# Substitutions in a nanobody against a DUF2690 domain-containing protein

Target, a DUF2690 domain-containing protein: MRPLTRKIVTLGGAAALTATGILGVASPASAATSCYAAGCNGKDPGTTVCQNDARTVATGWTGVELRYSPTCRAVWARKTNQSNGSTVNVHNTDGDYAWTSVPAWSKGWTTMVNDAGITAQAMETMDGGGVATTDWY

Starting nanobody (VHH), numbered sequentially: QVQLQESGGGLVQAGGSLRLSCAASGSISRILNMGWYRQAPGKQREFVAISFIKGTLYAGSVKGRFTISRDNAKNTVYLQMNSLEPEDTAVYYCNVEANHQQYWGQGTQVTVSA

Structure prediction before any mutation:
């Protein structure tokens, strides 16, 4: 949500939007942070522009996804769980890694690691057993 | 081709300790991850611990009791298992990711008696 620096609009009112209604302008993700490659290490893709062009480039047998942003050249692991929880991680050939727990009936994702010029893999360890890895991308 | 050989398994009483080793040999360009998995009779193989290049991750059931470490000069990973309990009884398998492939050892039996 948010506003521009347009001069104010007090006339306006309208609405409730002291900040300017925003009018829709769903503050466009223009407030989101950008990063590239190793500069993305440790950042939450949900707060960066990287999520905007992300796609799943590999999936493990448990459904864990390796997500990749071409603009950011970075990856993260994501999973939506059913009745079991799990832990997911992403790691690359430089040794950067990130992990998170994903409860049952929840969706979760890790922070990012670099994928520019190197490869990375996602992994999932299900509560109660079961381990999957994705291909490297 | 990478070959893995586990050792260090055996029979131990509850509360005891064992140290497993897994040495990788063969055509190895770079080992990335080395880890331990285990399988008890009638169960799926489960994750125990993994050593990434810059960190480690443990299954919740072994955290605080087991410690993974590695010696990169010998291409060897270790699992120090303390405070062993009967439920730790399983065949323990080494897994190594190298050359963009996963390799598995033959397994070493760990048996913990009450």
């Amino acid at each position: 949500m948010r506003p521009l620096t347009r001069k104010i609009v007090t006339l306006g009112g309208a609405a409730a939007l002291t900040a300017t209604g925003i009018l829709g302008v769903a503050s466009p993700a223009s407030a989101a942070t950008s990063c590239y490659a190793a500069g993305c290490n440790g950042k939450d893709p949900g707060t960066t522009v990287c999520q905007n062009d992300a796609r799943t480039v590999a999936t493990g047998w448990t459904g864990v996804e390796l997500r990749y942003s071409p603009t950011c050249r970075a990856v993260w692991a994501r999973k939506t769980n059913q009745s079991n929880g799990s832990t997911v991680n992403v790691h690359n050939t430089d040794g950067d890694y990130a992990w998170t727990s994903v409860p049952a009936w929840s969706k979760g994702w890790t922070t990012m690691v670099n994928d520019a010029g190197i490869t990375a893999q996602a992994m999932e360890t299900m509560d109660g057993g079961g381990v999957a890895t994705t291909d490297w991308y | 081709q990478v070959q893995l050989q586990e050792s260090g398994g055996g029979l131990v009483q509850a509360g005891g300790s064992l140290r497993l080793s897994c040495a990788a040999s063969g055509s190895i360009s770079r080992i990335l991850n080395m880890g331990w998995y285990r399988q008890a009779p009638g169960k799926q193989r489960e994750f125990v611990a993994i050593s990434f290049i810059k960190g480690t991750l443990y299954a919740g059931s072994v955290k605080g009791r087991f410690t993974i470490s590695r010696d990169n000069a010998k291409n060897t990973v270790y699992l120090q298992m303390n405070s062993l309990e009967p439920e730790d009884t399983a065949v323990y398998y080494c897994n190594v990711e190298a050359n963009h492939q996963q390799y598995w050892g033959q397994g070493t039996q760990v048996t913990v008696s009450a």

All structures and binding effects described here are computational predictions, not measurements.

## Design 1: N33Y and E97N

N33Y and E97N in the binder are expected to raise affinity for the target greatly. In CDR1, Y33 replaces a hydrogen bond to target H91 with packing against target H91 and M123. In CDR3, N97 gives up a hydrogen bond to target Q121 and only grazes target W136. The broad aromatic ring may drive the gain, but neither substitution is tested alone. This design becomes the current lead.

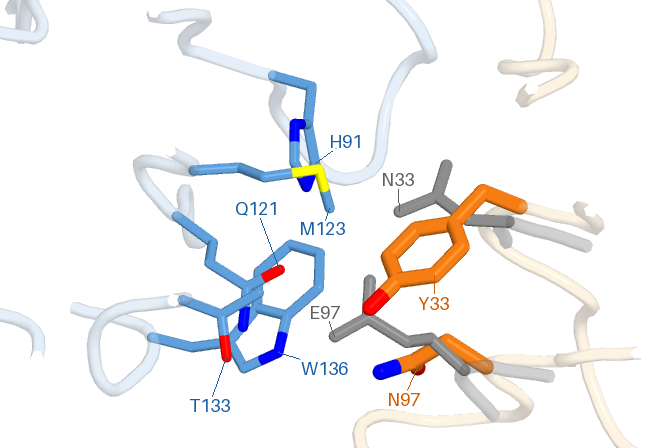
N33Y and E97N near target H91, Q121, M123 and W136, with old side chains gray, new ones orange and target residues blue. Each close-up shows one of several predicted models, with close polar atoms joined by dashes; the description keeps to bonds found in a majority of the models.

## Design 2: L57Q

For the L57Q variant, predicted binding deteriorates. L57 in CDR2 rests against target T87 and W99. Glutamine keeps the first contact, loses the second and hydrogen-bonds to target N89 and T125. These bonds apparently do not make up for leaving the tryptophan, and the current lead stands.

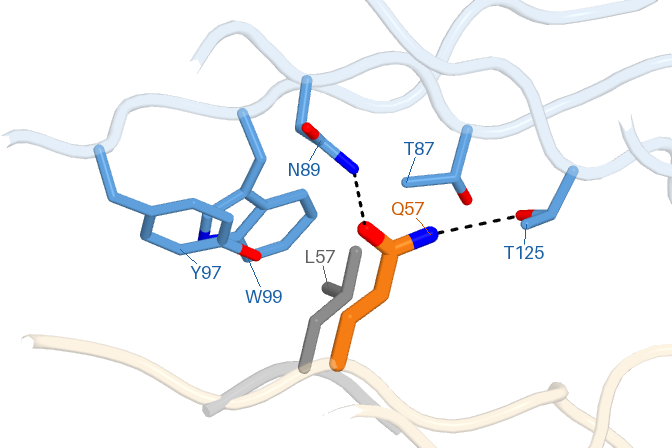
L57Q beside target T87, N89, W99 and T125.

## Design 3: L57T

The prediction is that L57T weakens binding severely. No reliable binding mode emerges, so contacts cannot explain the loss, although threonine may be too short to reach target W99. Leucine is retained.

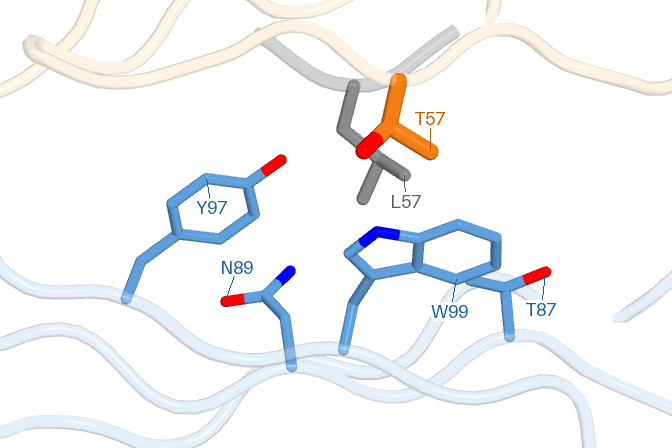
L57T with target T87, N89, Y97 and W99.

## Design 4: R30Y and L32S

The computed consequence of R30Y with L32S is much weaker binding. In CDR1, Y30 lies against target T93 but lacks arginine's hydrogen bond to its backbone. S32 still meets target W136 but loses leucine's contact with target T93. Either loss could matter, and neither substitution is kept.

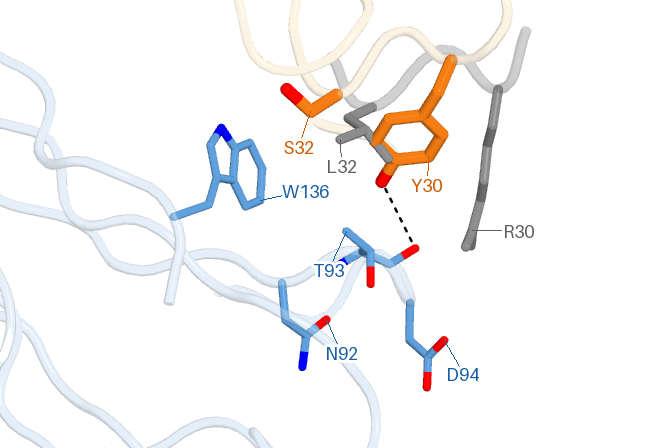
R30Y and L32S near target T93, D94 and W136.

## Design 5: L57Y

L57Y is expected to lower affinity sharply. The variant cannot be placed on the target with confidence. A rigid ring may fit poorly where leucine meets target T87 and W99, but this is conjecture. The current lead is unchanged.

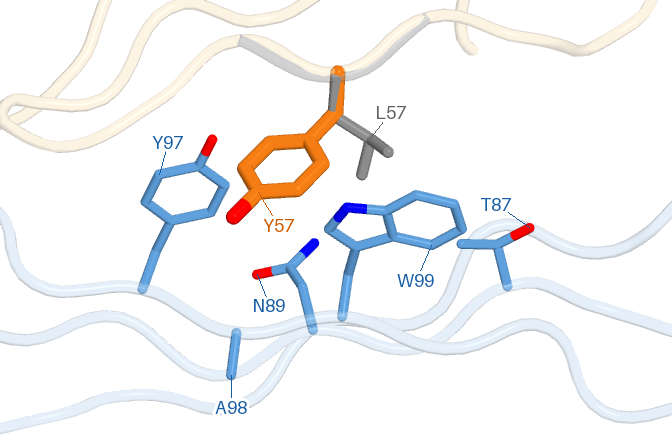
L57Y laid onto the earlier design's pose, near target T87, Y97 and W99.

## Design 6: R30N and K54R

For the variant with R30N and K54R, modelled binding declines. N30 loses the hydrogen bond to the target T93 backbone and finds no stable partner. In CDR2, R54 preserves lysine's contact with target G95 and salt bridge to target D96, adding a hydrogen bond to the target D94 backbone. The contacts suggest position 30 as the cause without isolating it. Both substitutions are dropped.

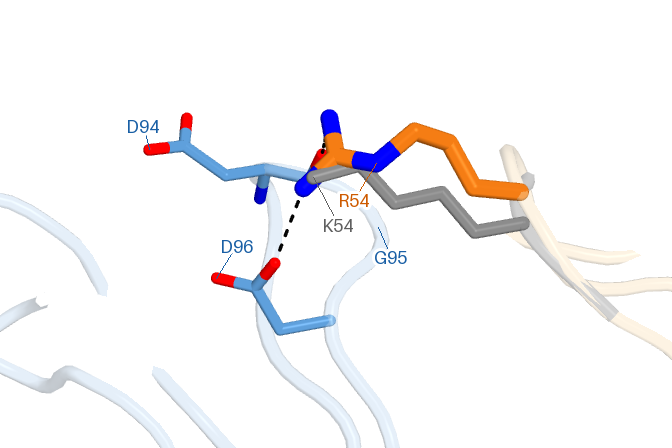
K54R beside target D94, G95 and D96.

## Design 7: R30S

The prediction is that R30S weakens binding substantially. The bond to the target T93 backbone again disappears, and binder H100 also loses its hold on target T119 and W136. A new hydrogen bond from binder Q102 to target T133 does not appear to compensate. Arginine is retained; its reach probably helps secure this edge of the interface.

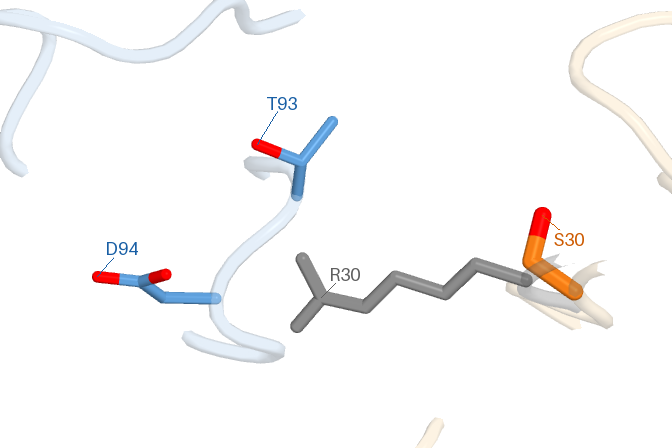
R30S near target T93 and D94.

## Design 8: I50V

The predicted consequence of I50V is weakened binding. I50 in CDR2 sits against target M123, whereas valine, one carbon smaller, makes no lasting target contact. This hydrophobic pairing seems to need the longer side chain, and isoleucine stays.

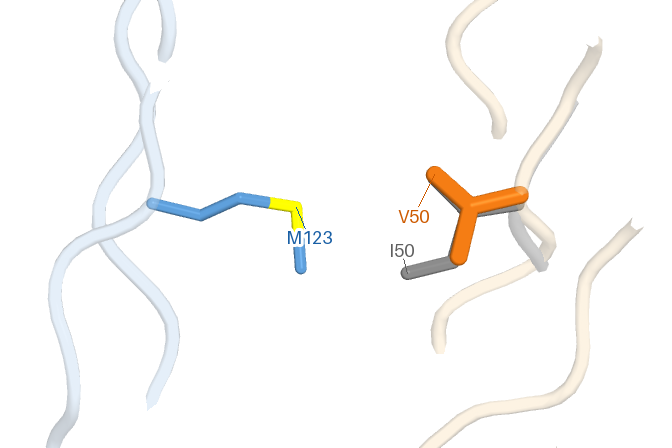
I50V opposite target M123.

## Design 9: F52I

F52I is expected to lower affinity markedly. F52 in CDR2 covers target N89, H91 and Y97, all strand residues, while the isoleucine variant yields no dependable pose. A flat ring plausibly suits this partly aromatic surface better than a branched chain does. The substitution is discarded.

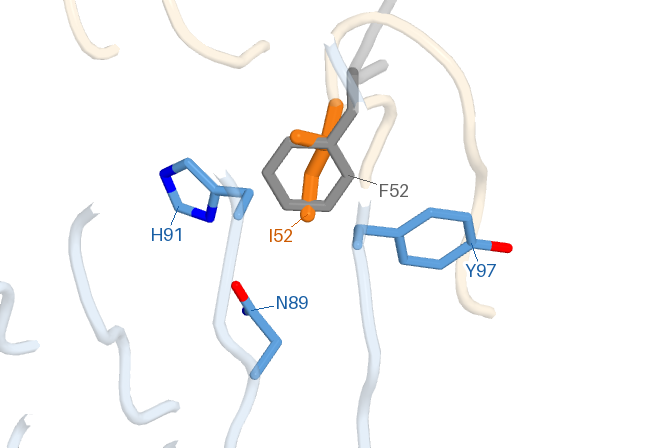
F52I with target N89, H91 and Y97.

## Design 10: Q102D

For the Q102D variant, predicted binding improves. Q102 in CDR3 only brushes target T133, and aspartate has no persistent contact, so local interactions do not explain the gain. Elsewhere, framework E46 meets target G129, while framework F47 forms a backbone-to-backbone hydrogen bond with that glycine and touches target V131. Binder L57 leaves target W99. The benefit may therefore be indirect. Q102D joins the current lead.

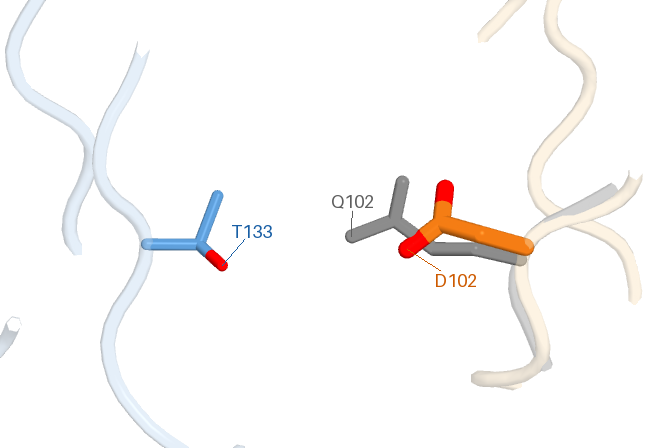
Q102D near target T133.

## Design 11: L32I and H100N

The computed consequence of L32I with H100N is greatly weakened binding. I32 keeps leucine's contacts with target T93 and W136. In CDR3, N100 loses histidine's hydrogen bond to target T119 and its packing against target W136, and merely skims target T93. The framework contacts with target G129 also vanish. H100N is the likelier cause, though it is not tested alone, and neither substitution is kept.

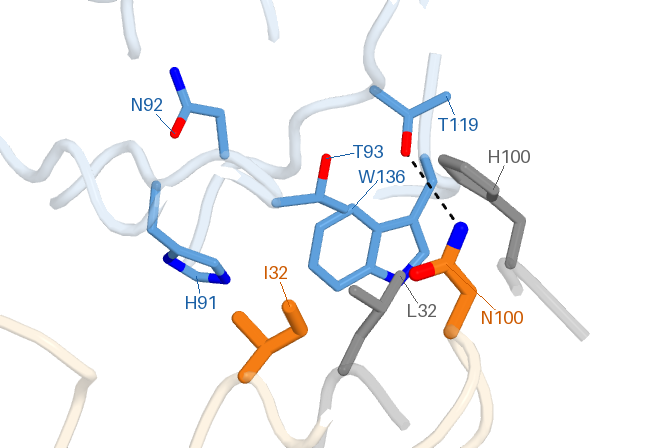
L32I and H100N near target T93, T119 and W136.

## Design 12: F52D

F52D is expected to lower affinity steeply. In the current lead, the ring contacts target N89, H91, Y97 and M123; with aspartate, no trustworthy complex is obtained. A small charged group is probably a poor match for this uncharged patch. Phenylalanine remains.

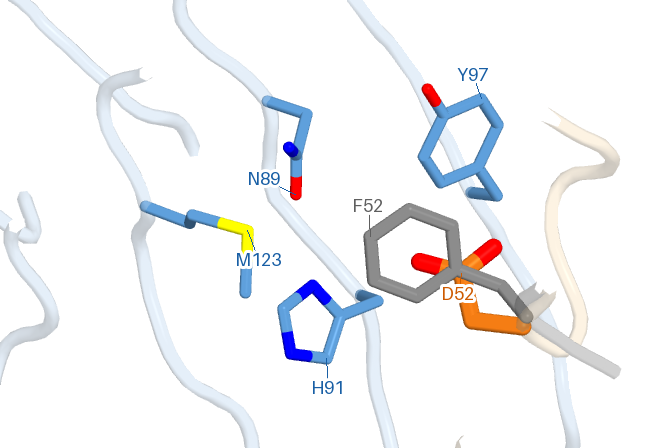
F52D laid onto the earlier design's pose, with target N89, H91, Y97 and M123.

## Design 13: L57E

For the L57E variant, modelled binding improves. In the current lead, L57 lies against target T125. Glutamate instead hydrogen-bonds to target Y97 and runs alongside target Y97 and W99, while binder Y33 gains a hydrogen bond to target Q121. The framework contacts acquired in design 10 give way to others: binder Q44 touches target G129, and the backbones of binder R45 and target G130 form a hydrogen bond.

Glutamate may suit this site by accepting a bond from tyrosine while its methylene groups meet the aromatic rings, which the similarly sized glutamine does not achieve. However, the earlier substitutions at position 57 are made without Q102D, so the comparison is imperfect. L57E joins the current lead.

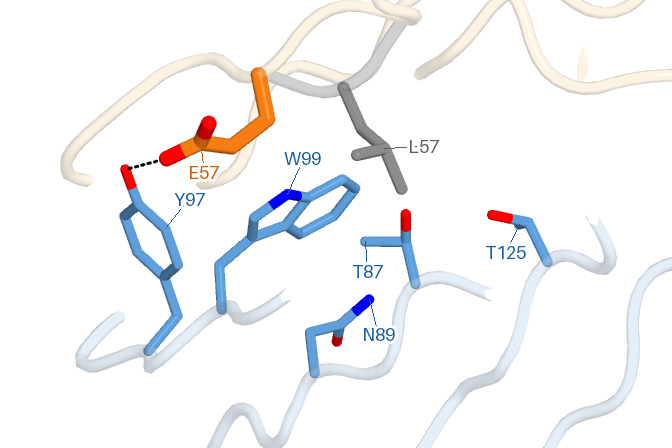
L57E beside target Y97, W99 and T125.

## Design 14: K54Q and D102Y

The prediction is that K54Q with D102Y weakens binding severely. The pose is too uncertain for contacts to be assigned. Neutral glutamine cannot reproduce lysine's salt bridge to target D96, and tyrosine adds bulk where D102 scarcely reaches target T133. Either could be responsible, and both are dropped.

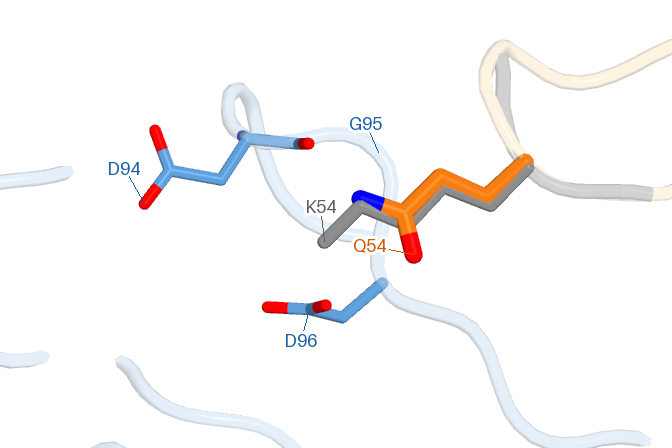
K54Q laid onto the earlier design's pose, near target D94, G95 and D96.

## Design 15: N97W

The predicted consequence of N97W is much weaker binding. Tryptophan turns a marginal contact with target W136 into packing, but the nanobody shifts. Binder R30 gains contacts with target D94, and binder F47 with target M123, while binder Y33 loses target H91, Q121 and M123. The large ring appears to win its contact at the expense of Y33, and asparagine is retained.

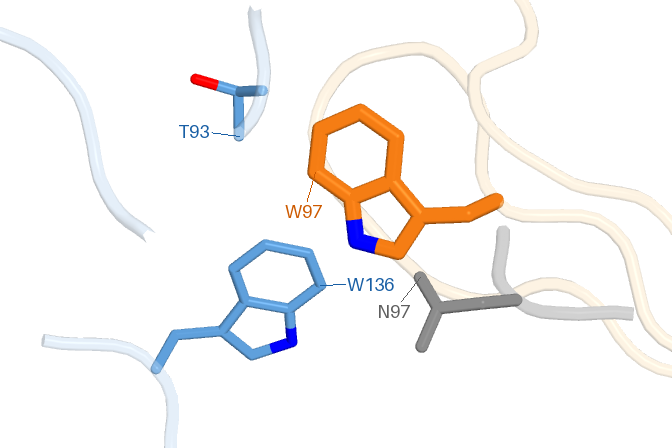
N97W near target T93 and W136.

## Design 16: F52I and T56L

F52I and T56L together are expected to lower affinity greatly. F52 contacts target H91, Y97 and W99, of which isoleucine keeps only Y97. Also in CDR2, L56 loses threonine's faint contact with that tyrosine. The nanobody moves, breaking contacts with target Q121, G129 and W136. Design 9 suggests that F52I could suffice for the loss, and neither substitution is kept.

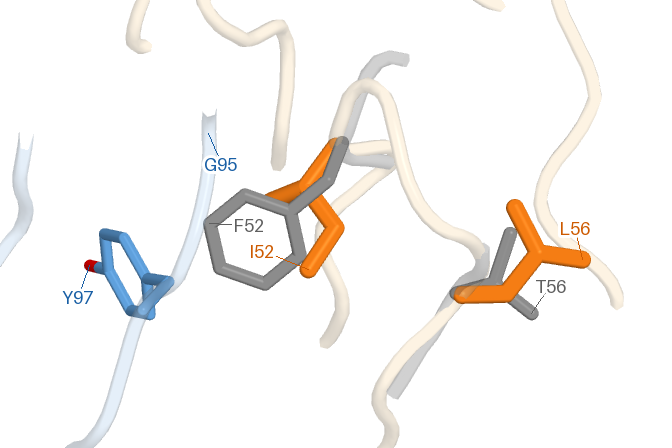
F52I and T56L near target G95 and Y97, with the old binder laid onto the new pose.

## Combined substitutions: N33Y, L57E, E97N and Q102D

Design 13 is the best overall. Its interface is modelled with confidence, and its predicted binding is far stronger than that of the starting nanobody.

Final sequence: QVQLQESGGGLVQAGGSLRLSCAASGSISRILYMGWYRQAPGKQREFVAISFIKGTEYAGSVKGRFTISRDNAKNTVYLQMNSLEPEDTAVYYCNVNANHQDYWGQGTQVTVSA

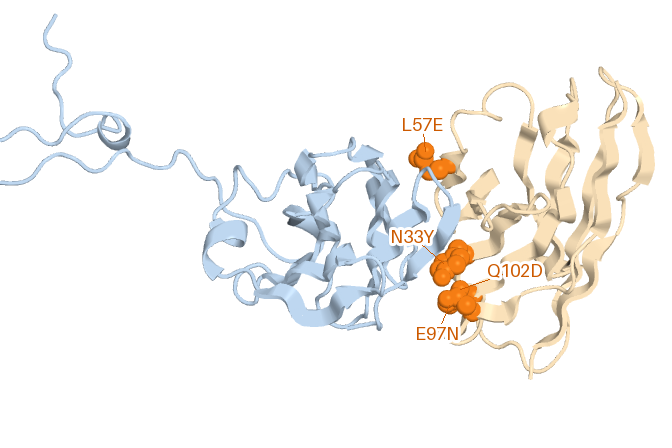
The final complex, with the target pale blue, the binder pale orange and the substituted side chains as orange spheres.

## What the predictions favor

The predictions favor aromatic and hydrophobic side chains over the target's strand residues H91, Y97, W99 and M123. The binder supplies phenylalanine at 52, isoleucine at 50 and tyrosine at 33, the last introduced together with asparagine at 97. At 57, glutamate is preferred, at least alongside D102, whose own benefit has no direct contact to explain it.

The target's T93–D96 stretch favors long, basic side chains: binder R30 bonds to the target T93 backbone, and binder K54 pairs with target D96. Binder L32 and H100 both lie against target T93 and W136, and the histidine also bonds to target T119.

The predictions disfavor removing the ring at binder position 52, shortening 50, replacing R30, placing tryptophan at 97, or using glutamine, threonine or tyrosine at 57. Substitutions at 32, 54, 56 and 100, and tyrosine at 102, fare poorly only in pairs, so their individual costs remain uncertain. A new hydrogen bond or packing contact is not in itself enough to improve predicted binding, and has to be weighed against the contacts it displaces.